# Editing an antibody Fv against sulfatase-modifying factor enzyme 1

The target was sulfatase-modifying factor enzyme 1 from Spirosoma oryzae.

Target sequence: MDPSFNTCLPSSPCPGRRIWSVDDIRRADRDAGRYYFSRNTMRAFRSRVGDKIHIGPGGIYFVTSEQREWNTERRYTVRQFNMATCGVDTVGEFMQYDTNPQAHRAAARFARF

Starting Fv, numbered sequentially along each chain: VH: QVQLVQSGAEVKKPGSSVKVSCKASGGSIKKFAVSWVRQAPGQGLEWMGWINLLIRFANYAQKFQGRVIITADESSNTAYMELNSLKSEDTAVYYCAKIAEYQKRDGGGDSGNYFDIWGQGTMVTVSS VL: DIVLTQTPLSLPVSLGDQASISCRSSQSLVRFNGNTQLHWYLQKPGQSPKLLIYKASNRASGVPDRFSGSGSGTDFTLKISRVEAEDLGVYFCSQDLNNVVITFGAGTKLELK

All structures and outcomes here were computed predictions, not experimental measurements.

1. The first mutant combined heavy-chain A58→K + Y102→H. A58 had grazed target N6 and T7, while Y102 had packed against target R34 and G87 and hydrogen-bonded to the V88 backbone. It scored below its parent, the starting design. K58 reached target F5, but H102 held no steady contact, the binder shifted, and light-chain contacts with target Q80 and G92 were lost. Losing the tyrosine's packing and hydroxyl probably outweighed any gain.

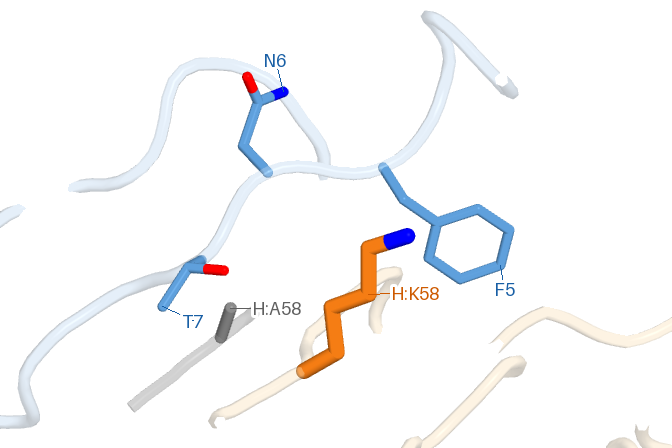
Heavy-chain A58→K near target F5, N6 and T7, with the old side chain gray, the new one orange and target residues blue. Each close-up shows one of several predicted models, with close polar atoms joined by dashes; the text counts only contacts that most of the models share.

2. Next came heavy-chain F57→D + Y102→K + light-chain N99→Y. F57 had rested on target F5 and M83, Y102 on R34 and G87, and N99 had hydrogen-bonded to target Q80 and D89. The mutant scored far below the parent and could not be placed reliably. Exchanging two packed rings for charges was a plausible cause, although the light-chain edit may have contributed.

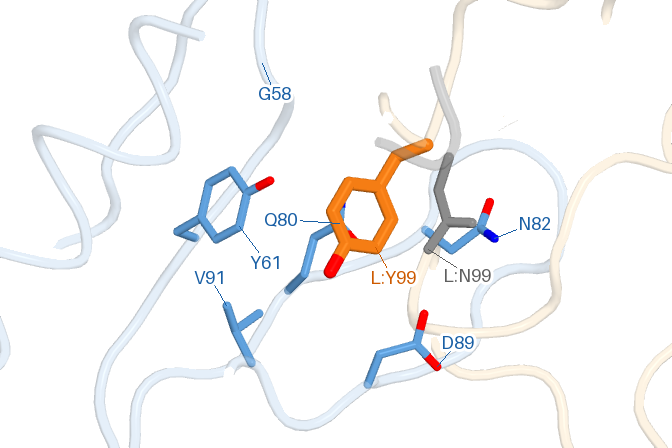
Light-chain N99→Y, overlaid on the parent's pose, near target Q80, N82 and D89.

3. Heavy-chain R56→D + G107→P replaced an arginine lying against target P15 and a glycine whose backbone hydrogen-bonded to target R79. This pair scored about level with the parent and was not kept. D56 formed a salt bridge with target R18, while P107 retained the backbone bond and met target F45 and F94. The added contacts did not explain the lack of gain.

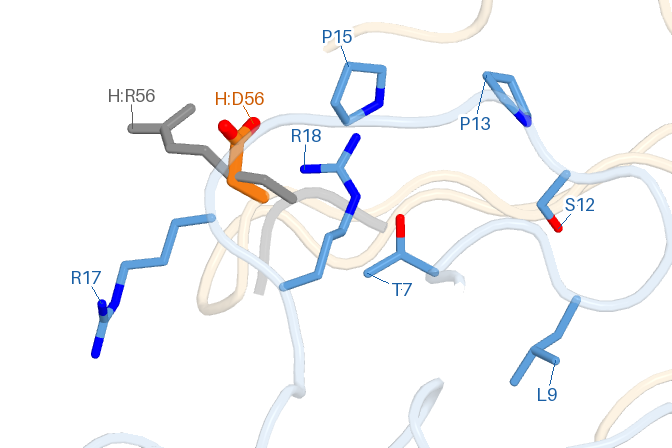
Heavy-chain R56→D beside target P15, R17 and R18.

4. In heavy-chain A33→F + G109→R, the alanine had touched target A84, and the glycine had shared a backbone hydrogen bond with target V88. The result fell far below the parent, with no dependable pose. Both edits added considerable bulk where the chains came close, suggesting crowding.

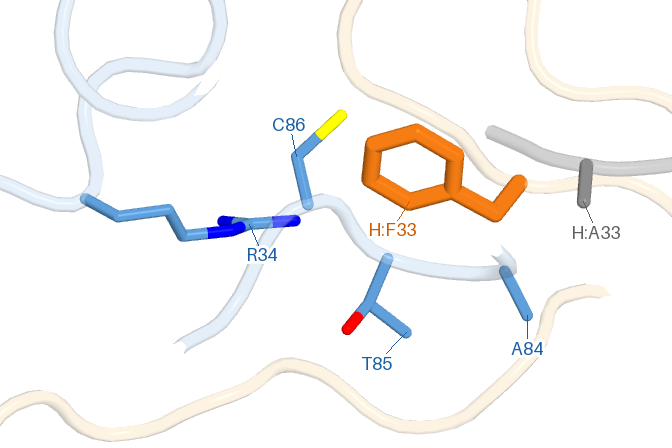
Heavy-chain A33→F near target A84, T85 and C86.

5. Heavy-chain L53→R + N59→D + G107→P changed two residues without steady target contacts, plus the glycine bonded to target R79. The mutant scored far below the parent, and its placement was uncertain. Because the proline had been tolerated in mutant 3, the new charges in CDR-H2 were the likelier cause.

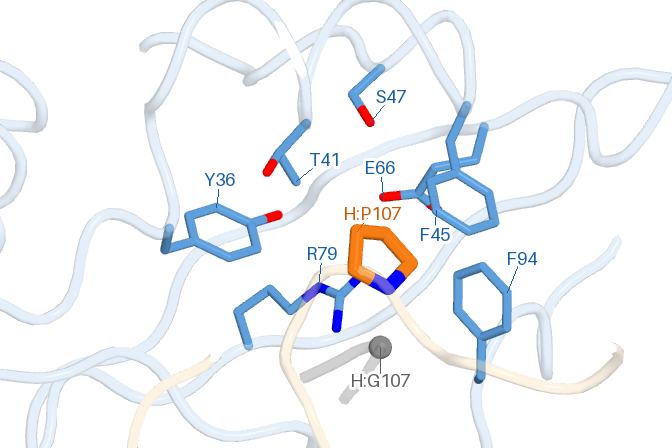
Heavy-chain G107→P among target F45, R79 and F94.

6. Heavy-chain S111→H + light-chain R31→I altered two hydrogen-bonding residues: the serine had engaged target N82 and D89, and the arginine target Q80. It scored below the parent. H111 bonded to Q80 and merely packed against D89, I31 made no lasting contact, and light-chain N98 and N99 each lost a hydrogen bond. This polar patch seemed to prefer its original network.

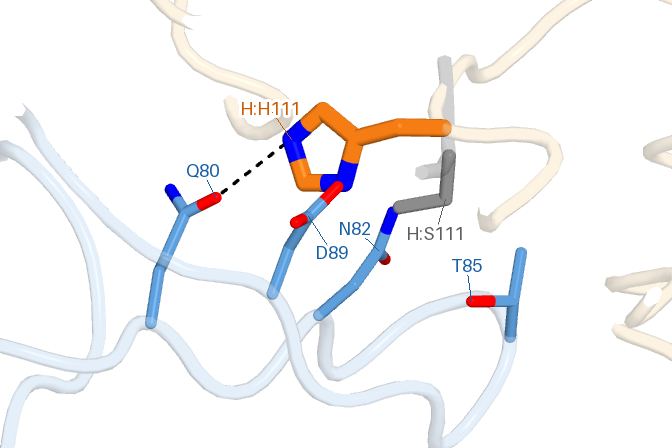
Heavy-chain S111→H beside target Q80, N82 and D89.

7. The edits here were heavy-chain I99→S + D110→Y + light-chain V100→H. I99 had packed against target A84, D110 had brushed target D89, and V100 had skimmed target P57 through G59. Together they scored far below the parent. With no trustworthy pose, lost hydrophobic packing could not be distinguished from crowding by the new rings.

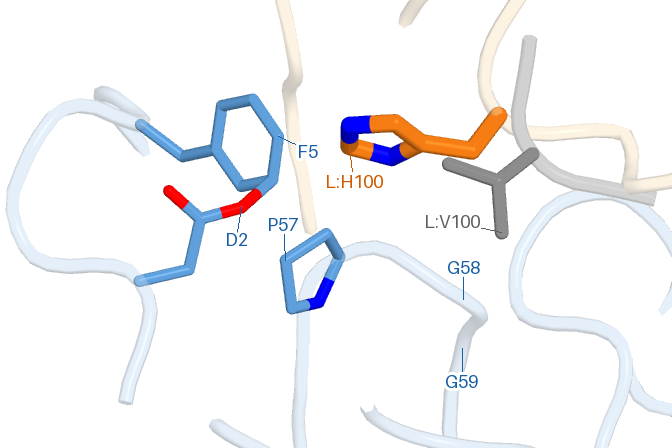
Light-chain V100→H, overlaid on the parent's pose, near target F5, P57, G58 and G59.

8. This mutant carried heavy-chain W50→M + G109→Q + light-chain N99→H. W50 had covered target M83 and A84, G109 had bonded to the target V88 backbone, and N99 to target Q80 and D89. It scored below the parent. In a shifted pose, Q109 kept its backbone bond and added contacts with target R34, but M50 touched only A84 and H99 only target N82. Reduced packing and lost light-chain hydrogen bonds probably cost more than the glutamine supplied.

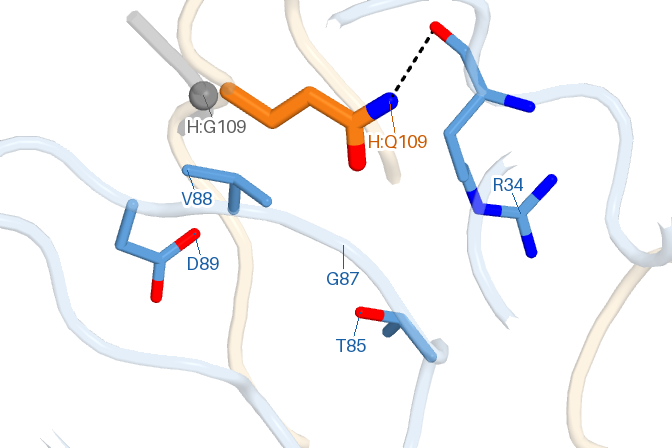
Heavy-chain G109→Q near target R34, G87 and V88.

9. Heavy-chain A33→V + R56→D + R105→Y changed residues that had touched target A84, P15 and, faintly, R34, respectively. The mutant scored far below the parent and lacked a reliable pose. D56 had been tolerated before, whereas both mutants enlarging A33 had fared badly, hinting at little room beside target A84.

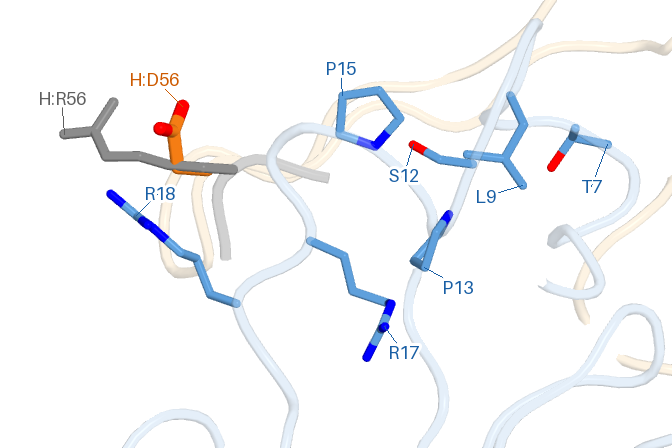
Heavy-chain R56→D with target P13, P15 and R18.

10. In heavy-chain I55→F + R105→Y, the isoleucine had sat against target I19 and M83, while the arginine had only grazed target R34. This combination scored far below the parent. No convincing placement emerged. The rigid phenyl ring may have been too large for the isoleucine's site, though neither edit was tested alone.

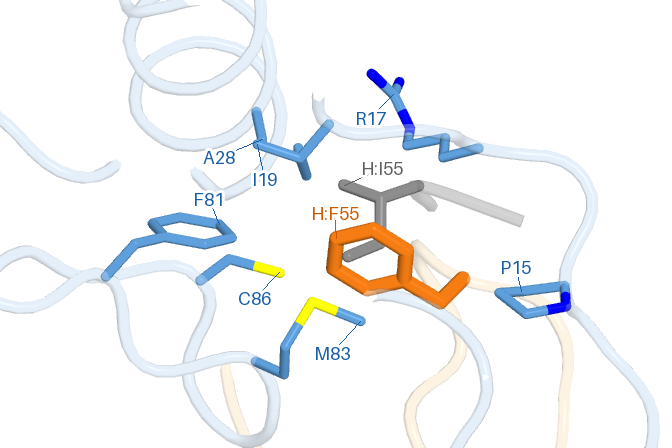
Heavy-chain I55→F among target I19, F81, M83 and C86.

11. Heavy-chain F57→R + R105→N replaced the ring lying on target F5 and M83 and the arginine near target R34. The mutant came in far below the parent, again without a credible pose. As in mutant 2, a charge at heavy-chain position 57 probably suited its nonpolar neighbors poorly.

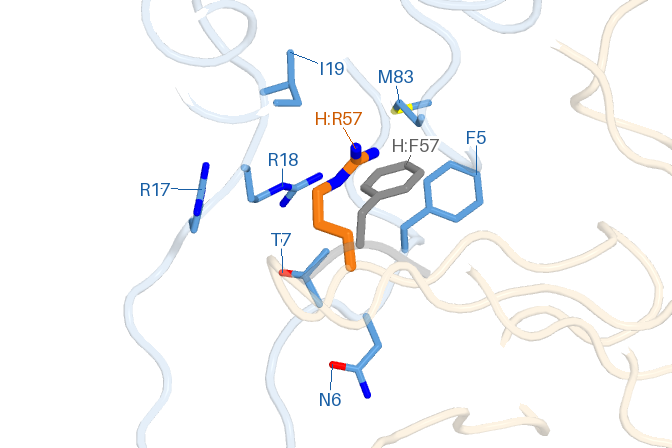
Heavy-chain F57→R, overlaid on the parent's pose, near target F5, R18 and M83.

12. Heavy-chain N52→D + F57→L changed that ring again, along with an asparagine hydrogen-bonded to the backbone of target M83 and A84. It scored far below the parent, and its contacts could not be assigned. Aspartate lacks asparagine's hydrogen-bond donor, and leucine offers less surface than phenylalanine, so either might have been responsible.

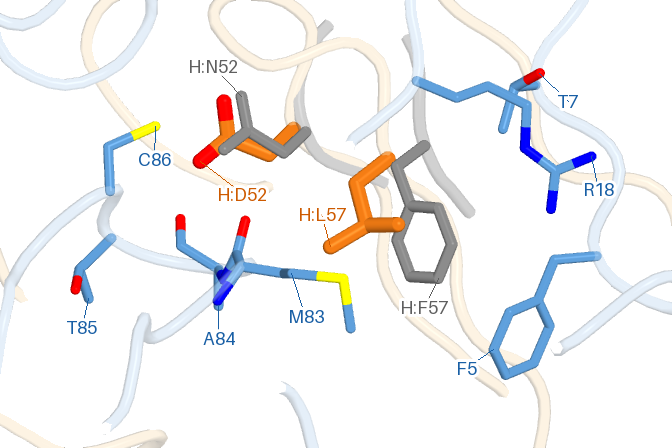
Heavy-chain N52→D + F57→L, overlaid on the parent's pose, near target F5, M83 and A84.

13. Heavy-chain I55→L + G107→R revisited the isoleucine on target I19 and M83 and the glycine bonded to target R79. The mutant scored above the parent and replaced it. L55 packed against target F81, M83 and C86. R107 lay on target F45 and F94, its backbone bonding to R79 and T90, despite the like charge of target R68 nearby. Heavy-chain K104 and G109 gained hydrogen bonds to target T41 and T90, respectively. Leucine's different branching and arginine's long aliphatic stem may both have improved the fit.

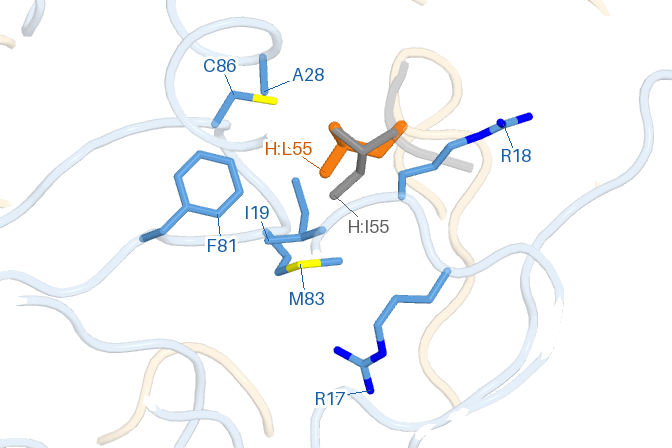
Heavy-chain I55→L among target I19, F81, M83 and C86.

14. Heavy-chain A58→V + G108→E followed. In the new parent, A58 had shared a backbone hydrogen bond with target N6, and G108 had lightly touched target Y36, R79, V88 and T90. The pair scored below that parent. E108 bonded to T90, but V58 lost the N6 bond, and heavy-chain R107 traded target F94 for Y36 and T41. The larger side chains may have displaced both loops.

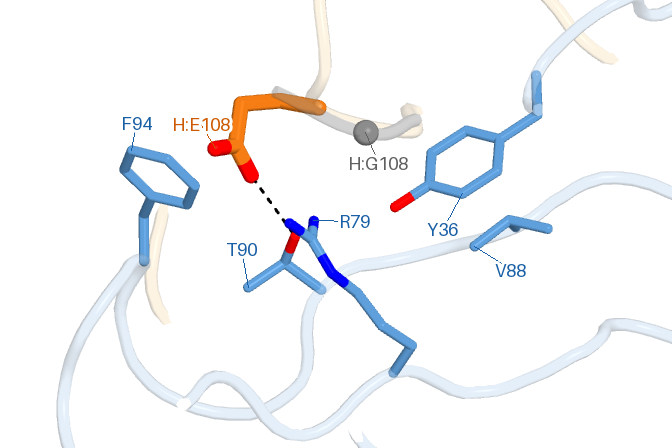
Heavy-chain G108→E near target Y36, R79 and T90.

15. Another mutant joined heavy-chain R56→D + R105→Y + light-chain Q37→L. R56 had packed against target F5 and bonded to the N6 backbone while sitting near the positive target R18; the other two had no steady contacts. It scored above the parent, and all three edits were carried forward. D56 only brushed target C14 and P15, while Y105 and L37 remained without stable partners. Light-chain F32 exchanged target F110 for T90, and heavy-chain contacts with target N6 and T90 disappeared. Relief of charge repulsion might have helped, but D56 had brought no net gain in mutant 3, and the contacts left the improvement largely unexplained.

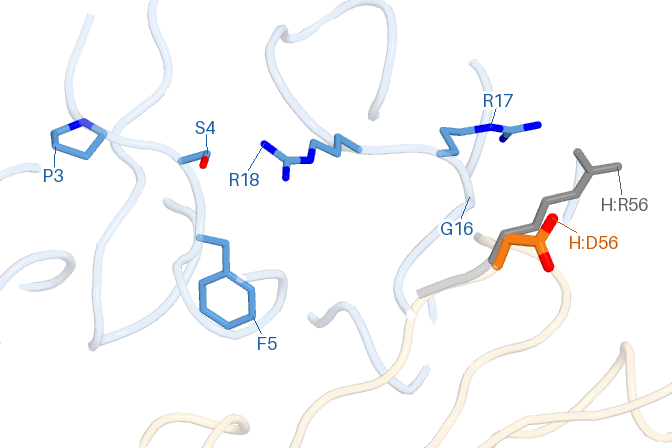
Heavy-chain R56→D near target F5, R17 and R18.

16. Heavy-chain L55→I + D106→G + G112→S changed the leucine on target F81, M83 and C86, an aspartate grazing target T41, and a glycine without steady contact. The mutant scored far below the parent. The binder shifted, leaving I55 just touching T41 and the G106 backbone bonded to target T90, while heavy-chain N52 lost its bond to target A84. Since isoleucine had packed in the starting design, altered CDR-H3 flexibility probably contributed.

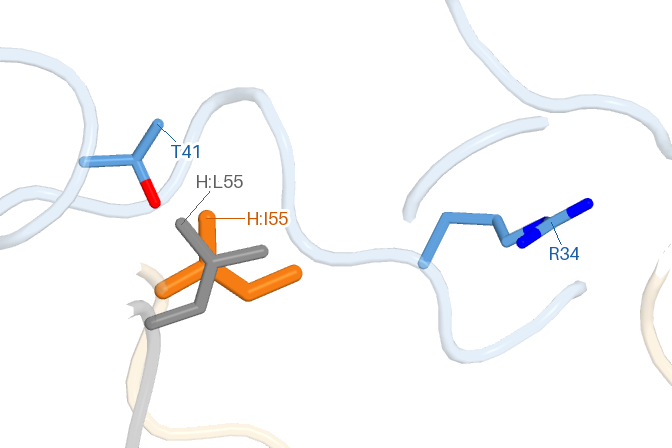
Heavy-chain L55→I, with the parent overlaid on the new pose, near target R34 and T41.

The best design was mutant 15, carrying heavy-chain I55→L + R56→D + R105→Y + G107→R + light-chain Q37→L. It scored far above the start, and its interface was predicted with moderate confidence.

Final sequence: VH: QVQLVQSGAEVKKPGSSVKVSCKASGGSIKKFAVSWVRQAPGQGLEWMGWINLLLDFANYAQKFQGRVIITADESSNTAYMELNSLKSEDTAVYYCAKIAEYQKYDRGGDSGNYFDIWGQGTMVTVSS VL: DIVLTQTPLSLPVSLGDQASISCRSSQSLVRFNGNTLLHWYLQKPGQSPKLLIYKASNRASGVPDRFSGSGSGTDFTLKISRVEAEDLGVYFCSQDLNNVVITFGAGTKLELK

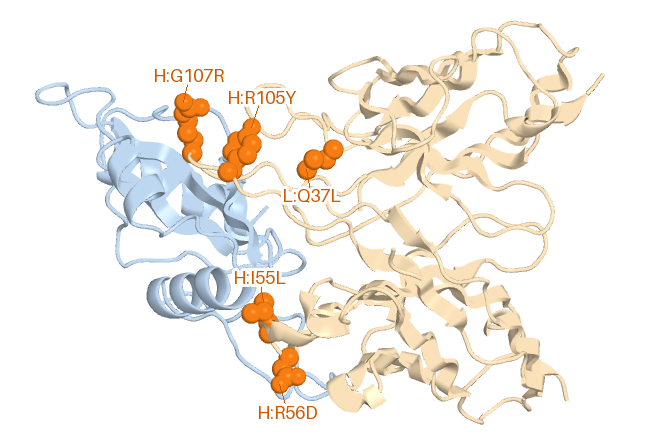
The final complex, with the target pale blue, the binder pale orange and side chains differing from the start as orange spheres.

Because every mutant combined edits, preferences at single positions remained inferences. The predictions favored hydrophobic cover around target M83, supplied by heavy-chain W50, L55 and F57, with that last ring also reaching target F5. Beside target A84, they favored a small heavy-chain A33 and the hydrogen-bonding amide of N52. In CDR-H3, they favored tyrosine at 102 against target R34 and G87, a long side chain at 107 against target F45, and glycines at 108 and 109. Target Q80, N82 and D89 were best served by compact polar partners: heavy-chain S111 and N113 and light-chain N99.

The changes to avoid, by these predictions, were extra bulk at heavy-chain 33, 58 or 111, an aromatic ring at 55, charge at 52 or 57, loss of Y102, and rings at light-chain 99. Heavy-chain 56 and 105, at the edge of the interface, could accept different chemistry when the central contacts stayed intact.